User: Here is my target, a ubiquitin-like domain-containing protein from Cyanophyceae: MSGSISLVIRSADQTRKASVTLPKNLSVEELVQATQQRWNLPNKTSYAVRVERTGQQLDPGTTLGTVGVMENDVLEVYPILEAG
Here is the starting nanobody: QVQLVESGGGLVQAGGSLRLSCAASGSIRRILYNGWYRQAPGKQRELVAAITSGGTTRYADSVKGRFTISRGNAKNTVYLQMNSLSVEDTAVYYCAAIVLLETPDPYVDVWDEYWGQGTQVTVSS

In silico complex, binder last:
């Protein structure tokens, strides 16, 4: 699947926001890593992505074109705590 | 404005190697992601290889073990080393980047995608 999609990425504490145009082939894991690097989020913390409109948490192994996000959706990047 | 320029394509015999280069220029604050894509005639553009700013890589199954994406010592340059080429690798190869743009508003990040014009790789038997 080719093409691009325009989105807003927002941190859970709402202190960070980015307007982005991204290829639909980008994986959710790649998006998280780019966000962690840009915002200097803690390396020891795992992060997930949720679509604000639907509440759906996105699978890190999928791509933006396959997960059902729509133009101008807000994706919230939030920390998840993993039990040891 | 941001511009991506590919180089290194051409005609090569099966079993041979090529190295593609992509140089980005313009008003770039940071490159967050680089990707190489390819499109053969009559087919959809497909991801070949990707690298994030943190160094994580991803490859299409059809090129794993043969192709390597890497960043060069020169700023904003990415490479695709292509070994053991076959006729099925014939395509136009495109460089892509997700770029954090410089903006006058410090409270708003803008990330945008940019694409090069493409470079032809032709593998002959």
């Amino acid at each position: 699947m080719s093409g691009s999609i325009s989105l807003v990425i927002r941190s859970a504490d709402q202190t960070r926001k980015a307007s982005v145009t991204l290829p639909k082939n980008l994986s959710v894991e790649e998006l998280v890593q780019a966000t962690q690097q840009r915002w200097n989020l803690p390396n020891k913390t795992s992060y997930a992505v949720r679509v604000e409109r639907t509440g759906q948490q996105l699978d890190p192994g999928t791509t933006l074109g396959t997960v059902g996000v729509m133009e101008n959706d807000v994706l919230e990047v939030y920390p998840i705590l993993e039990a040891g | 404005q941001v511009q991506l320029v590919e180089s290194g394509g051409g005609l090569v015999q099966a079993g041979g190697s090529l190295r593609l280069s992509c140089a980005a220029s313009g008003s770039i604050r940071r490159i967050l992601y680089n990707g190489w894509y390819r499109q053969a005639p009559g087919k959809q553009r497909e991801l070949v290889a990707a690298i994030t700013s943190g160094g994580t890589t991803r490859y299409a199954d059809s090129v794993k073990g043969r192709f390597t994406i890497s960043r060069g010592n020169a700023k904003n340059t990415v490479y695709l080393q292509m070994n053991s080429l076959s006729v099925e690798d014939t395509a136009v190869y495109y460089c892509a980047a997700i770029v954090l743009l410089e903006t006058p508003d410090p409270y708003v990040d803008v990330w945008d995608e940019y694409w090069g014009q493409g470079t032809q790789v032709t593998v002959s038997s």
How does it sit on the target?

Reply: All structures and binding effects described here are computed predictions, not laboratory measurements. Numbering is sequential along each chain, with no antibody scheme.

The binder's CDR3 lies along a target strand, where D109, W111 and E113 make backbone hydrogen bonds with target S19 and T21. W111 also packs between the target's strands and helix, and D109 forms a salt bridge with target R38. From CDR1 and CDR2, Y33, T52, T56 and R58 meet the target around E30 and Q33.

User: Sort Y to R at position 33 with T to N at position 52: stronger binder, weaker binder, or no change?

Reply: A weaker binder, as predicted. Binder Y33 rests against target L26 and E30, while T52 touches E30 and hydrogen-bonds to Q33. The mutant cannot be placed reliably, and neither mutation can be blamed alone. The starting design remains the running best.

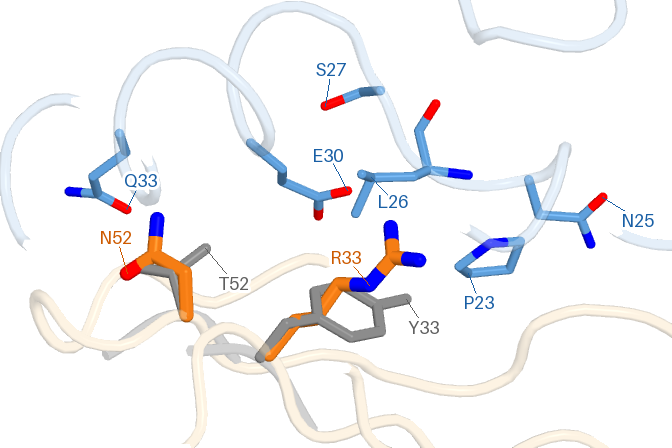
Y to R at position 33 and T to N at position 52, overlaid on the earlier pose, with old side chains gray, new ones orange, and target residues including L26, E30 and Q33 blue. The close-ups each come from a single predicted structure, whose polar contacts are dashed; a bond that most other predictions lack is treated as absent in the text.

User: Does L to K at position 32 with Y to K at position 33 damage the interface?

Reply: Yes, predicted binding suffers, so both are dropped. Binder L32 only grazes target A34 and R38, and Y33 covers target L26. The lysines have no dependable placement, but added positive charge near R38 and the loss of a ring could both cost something.

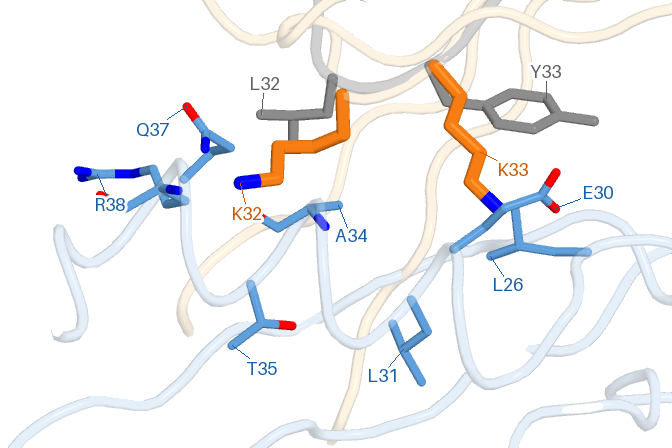
L to K at position 32 and Y to K at position 33, overlaid on the earlier pose near target L26, E30 and R38.

User: Is T to S at position 56 a help, a hindrance, or neither?

Reply: Neither, really, in the prediction. Serine keeps the hydroxyl and the hydrogen bond to target Q33, which suggests that threonine's methyl group adds little. The running best retains T56.

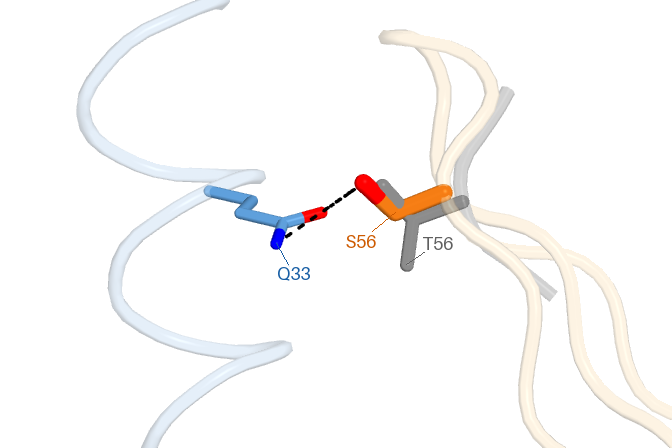
T to S at position 56, beside target Q33.

User: Is L to K at position 32 with R to T at position 58 favourable?

Reply: No, it is predicted to be strongly unfavourable and is discarded. Binder R58 forms a salt bridge with target E30 and hydrogen-bonds to the backbone of N25. Short, neutral threonine probably cannot replace those links, though the mutant's pose is uncertain and K32 may share the blame.

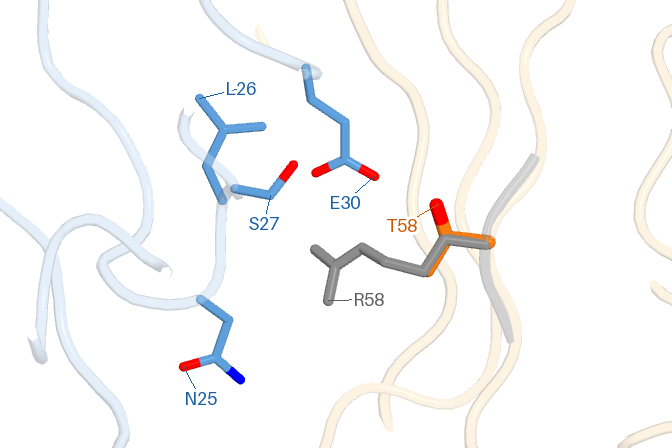
R to T at position 58, overlaid on the earlier pose near target N25 and E30.

User: What is the expected outcome of Y to S at position 33 with T to E at position 56?

Reply: Diminished binding is expected, so neither is kept. No clear pose emerges. Serine is probably too small to cover target L26 as tyrosine does, while glutamate replaces a hydrogen-bond partner of target Q33 and may bring negative charge near E30.

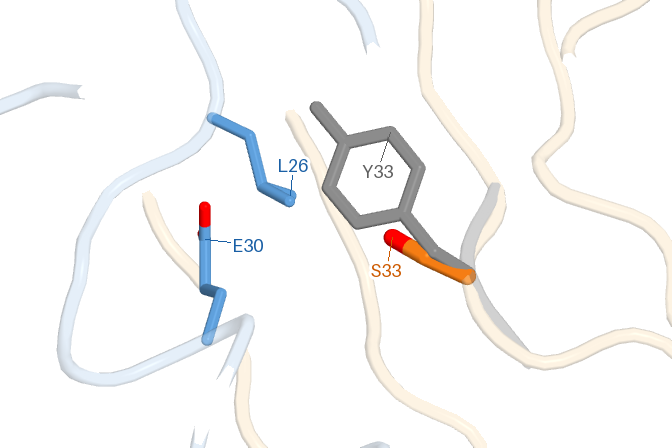
Y to S at position 33, overlaid on the earlier pose near target L26 and E30.

User: Pick the word for binding after Y to F at position 33: stronger or weaker?

Reply: Weaker, by prediction, so tyrosine stays. Phenylalanine preserves the ring that meets target L26 and E30, yet the mutant has no reliable placement. The hydroxyl may matter beside the charged E30, but Y33 shows no hydrogen bond there, so the contacts leave this unexplained.

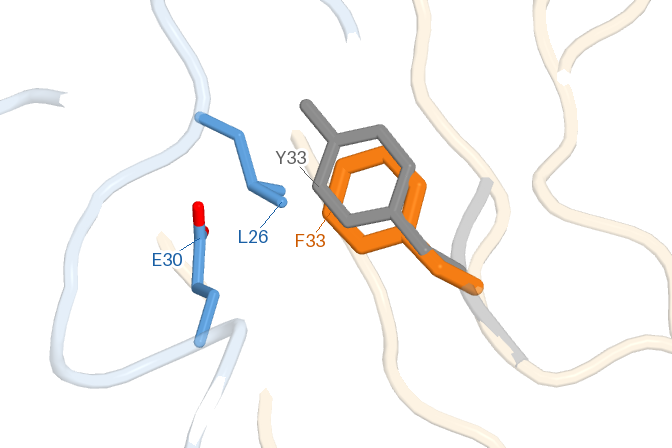
Y to F at position 33, beside target L26 and E30.

User: Where does R to F at position 30 belong: stronger, weaker, or no change?

Reply: No change is predicted. A hydrogen bond to the backbone of target Q37 gives way to packing against that residue. Elsewhere, binder R45 reaches target M1 and binder D109 adds contacts with target K17 and R38, while binder E113 loses its hydrogen bond to target S4. These shifts may cancel out, and R30 stays.

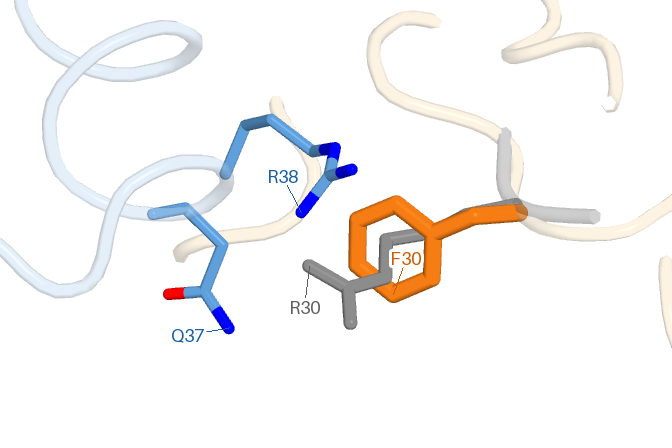
R to F at position 30, beside target Q37 and R38.

User: Does W to Y at position 111 with E to S at position 113 harm the interface?

Reply: Yes, modelled binding suffers, and the pair is set aside. Binder W111 nestles among target I9, A18, V20, A34, T35 and R38, while E113 lies against target S4, T21 and P23. Smaller side chains plausibly cover both patches less well, but there is no trustworthy pose to confirm it.

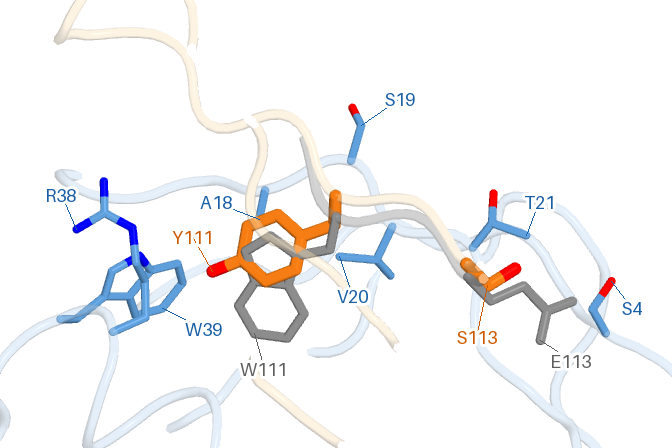
W to Y at position 111 and E to S at position 113, overlaid on the earlier pose near target V20, T21 and R38.

User: What is your verdict on Y to N at position 33 with E to D at position 113?

Reply: A predicted hindrance, so the starting design still leads. Asparagine gives up the ring against target L26, and the shorter aspartate may not reach target S4 as glutamate does. With the mutant's placement unresolved, either could be responsible.

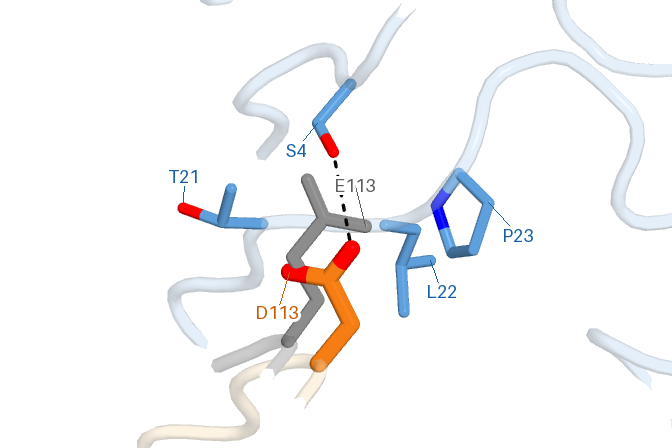
E to D at position 113, beside target S4, T21 and P23.

User: Is E to F at position 113 a favourable change?

Reply: Yes, it is predicted to be favourable, and this mutant becomes the running best. Binder F113 gives up the hydrogen bond to target S4 but keeps the backbone bond to T21 and the packing against P23. Aromatic rings sit well on proline, which may explain the gain. Binder S53 and G54, over in CDR2, also acquire hydrogen bonds to target Q37.

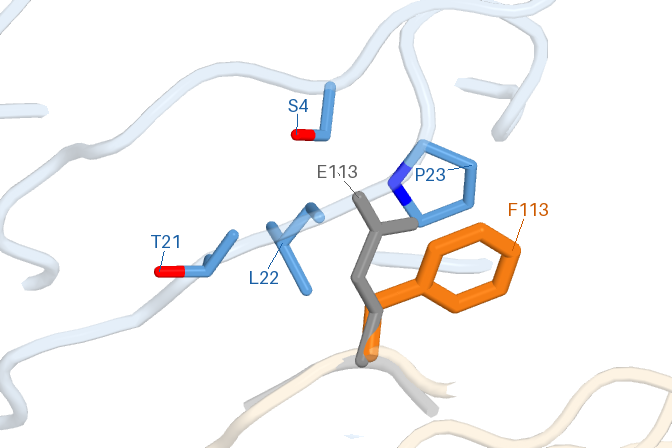
E to F at position 113, beside target S4, T21 and P23.

User: What should I expect from L to D at position 100 with D to W at position 112?

Reply: Expect roughly unchanged binding. Binder D100 keeps leucine's contact with target R38 and adds a salt bridge, and W112 leans on target T21, which aspartate only brushes. Binder R30 also settles against target Q37. However, the CDR2 bonds to Q37 disappear, as does binder W111's contact with target A34, perhaps offsetting the gains. Neither mutation is carried forward.

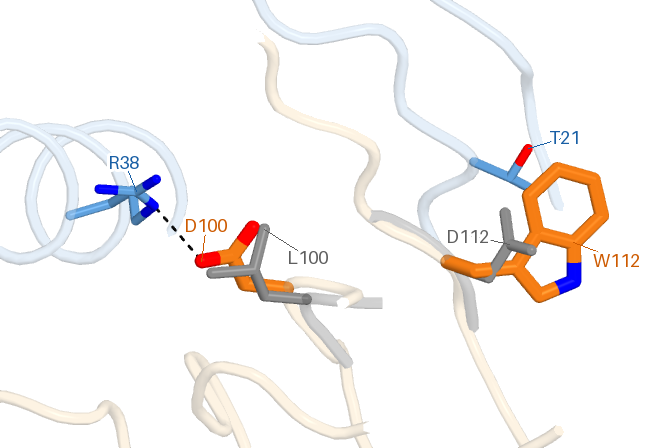
L to D at position 100 and D to W at position 112, with target T21 and R38.

User: Stronger or weaker with R to E at position 58?

Reply: Weaker in the prediction, so R58 stays. The mutation turns the binder's positive partner for target E30 into another acid. The new arrangement is uncertain, but exchanging a salt bridge for repulsion is a likely cause.

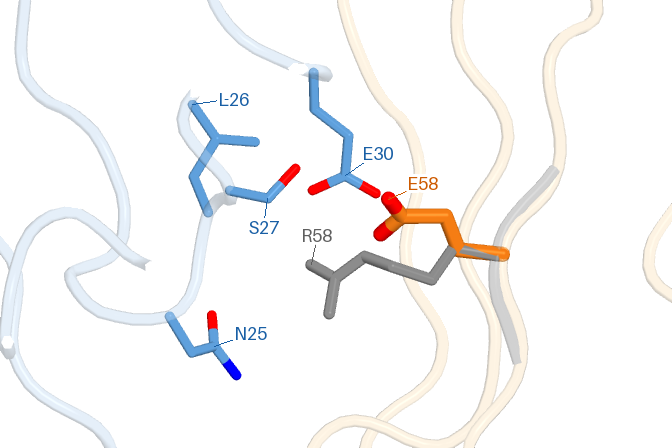
R to E at position 58, overlaid on the earlier pose near target N25 and E30.

User: Which bin takes Y to L at position 33 with F to P at position 113: stronger, weaker, or no change?

Reply: A much weaker binder is predicted, and both are rejected. In the running best, Y33 only skims target E30, while F113 rests on target P23 and bonds to the backbone of T21. Proline lacks a backbone NH and could disrupt that strand pairing, although no firm pose shows this and leucine may contribute.

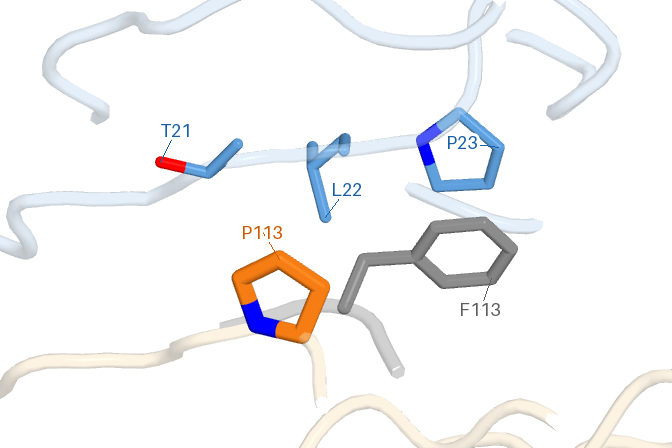
F to P at position 113, beside target T21, L22 and P23.

User: Would R to Y at position 30 with I to W at position 98 damage the interface?

Reply: Yes, predicted binding suffers badly, leaving the running best unchanged. Binder R30 is at the fringe of target Q37 and R38, whereas I98 sits directly against target L26. Tryptophan may be too bulky there, but it is not tested alone and the mutant has no convincing placement.

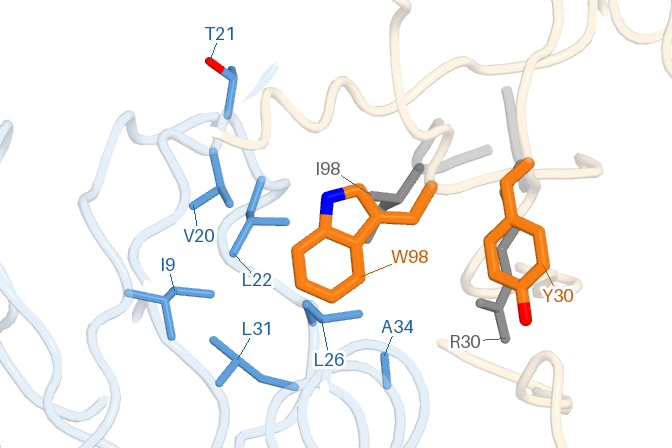
I to W at position 98 and R to Y at position 30, with target residues including L22, L26 and L31.

User: Help, hindrance, or neither: Y to R at position 33 with D to Y at position 109?

Reply: A large hindrance, as modelled, so neither is adopted. Binder D109 pairs with target R38 and hydrogen-bonds to W39. Tyrosine removes that charge and adds bulk, while arginine takes the ring from position 33. Both could hurt, though the resulting contacts are unknown.

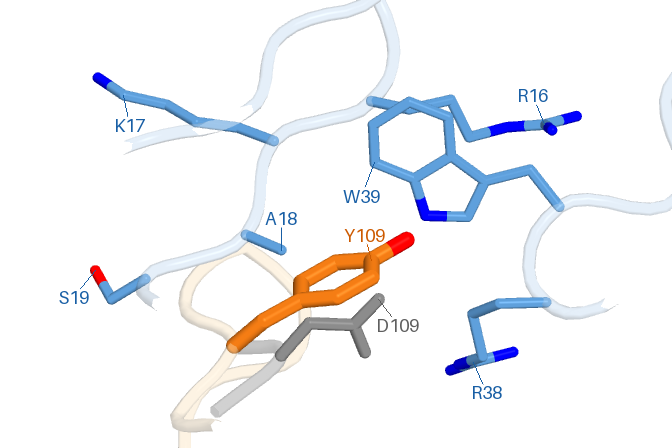
D to Y at position 109, overlaid on the earlier pose near target S19, R38 and W39.

User: Would T to R at position 52 with W to I at position 111 be favourable?

Reply: No, the computed outcome is very unfavourable, and the pair is dropped. Isoleucine probably cannot fill tryptophan's space among target I9, V20 and A34. Binder T52 makes only slight contact with target Q33, but a long arginine might crowd it. No dependable pose separates these explanations.

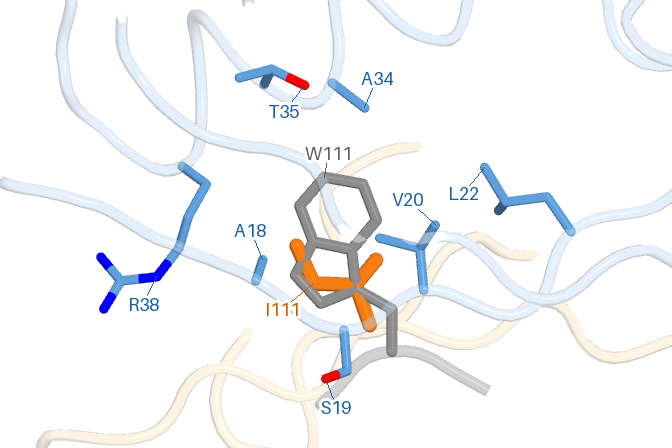
W to I at position 111, among target V20, A34, T35 and R38.

User: What is the expected outcome of Y to W at position 33 with V to Y at position 108?

Reply: Greatly improved binding is expected, and both join F113 in the running best. Where tyrosine only skims target E30, binder W33 spreads across target P23, L26 and E30 and hydrogen-bonds to E30. A broad ring bearing an NH donor seems well matched to this partly hydrophobic, partly acidic patch.

Binder V108 has no lasting target contact, whereas Y108 lies against target K17 and S19 and hydrogen-bonds to S19. Binder L47 also meets target N25, and D109 gains a backbone bond to target K17 and packing against R38. The two mutations arrive together, so the credit cannot be divided.

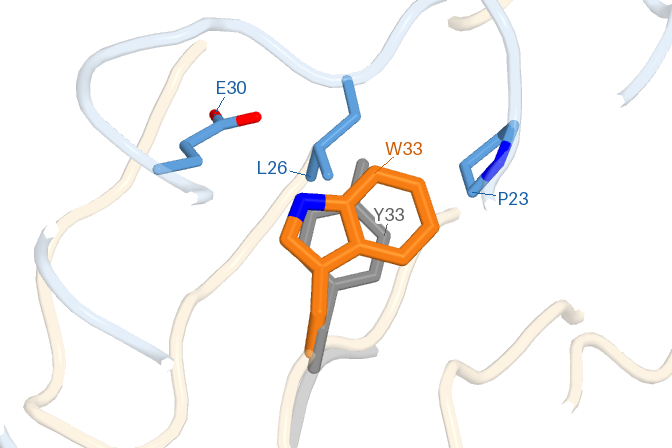
Y to W at position 33, beside target P23, L26 and E30.

User: Stronger or weaker with D to E at position 109 and V to T at position 110?

Reply: Weaker, according to the prediction, so neither is kept. Binder E109 reproduces aspartate's contacts, including those with target R38 and W39, and T110 brushes target S19 just as valine does. The contacts do not explain the decline.

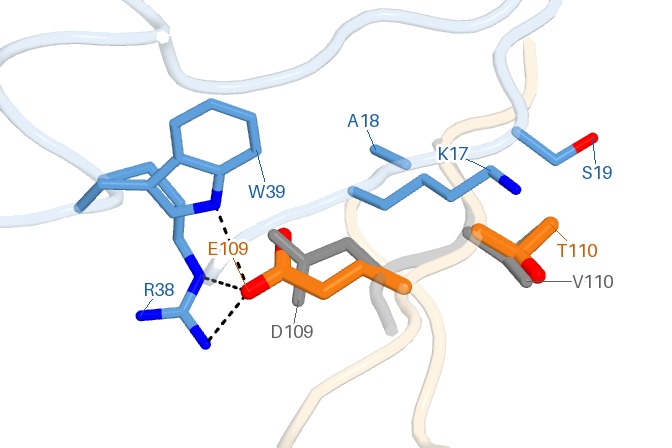
D to E at position 109 and V to T at position 110, near target S19, R38 and W39.

User: Which design is best overall?

Reply: The one carrying E to F at position 113, Y to W at position 33 and V to Y at position 108. It has a confidently modelled interface and is predicted to bind far better than the start.

Its sequence is: QVQLVESGGGLVQAGGSLRLSCAASGSIRRILWNGWYRQAPGKQRELVAAITSGGTTRYADSVKGRFTISRGNAKNTVYLQMNSLSVEDTAVYYCAAIVLLETPDPYYDVWDFYWGQGTQVTVSS

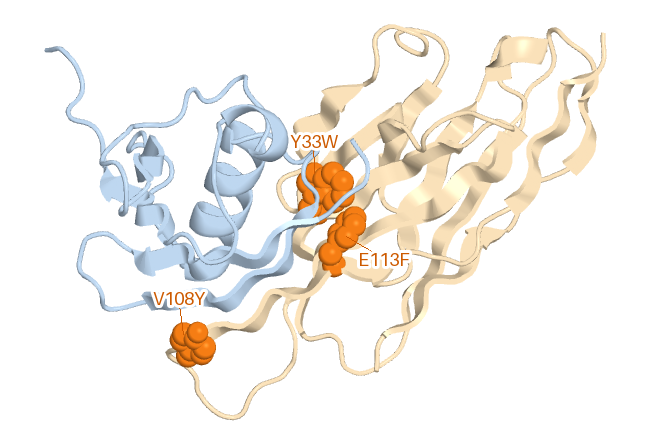
The whole final complex, with the target pale blue, the binder pale orange, and side chains that differ from the start as orange spheres.

User: What does this target want from a binder?

Reply: The predictions favour a CDR3 that pairs with the target strand from K17 to T21, with tryptophan at binder position 111 filling the space between strand and helix, and aspartate at 109 meeting target R38 and W39. They favour phenylalanine at 113 against target P23 and, as a pair, tryptophan at 33 over target L26 and E30 with tyrosine at 108 over target K17 and S19. Around these, the binder fares best with arginine at 58 facing target E30, a small hydroxyl side chain at 56 for target Q33, and probably a compact hydrophobic one at 98.

The predictions argue against reversing the charge at 58 or using phenylalanine at 33. Paired mutations also caution, less decisively, against nonaromatic residues at 33, shrinking 111, replacing the aspartate at 109, adding bulk at 52 or 98, and putting proline at 113. Extra contacts are not enough by themselves, since those gained at 100 and 112 come with losses elsewhere and no predicted benefit.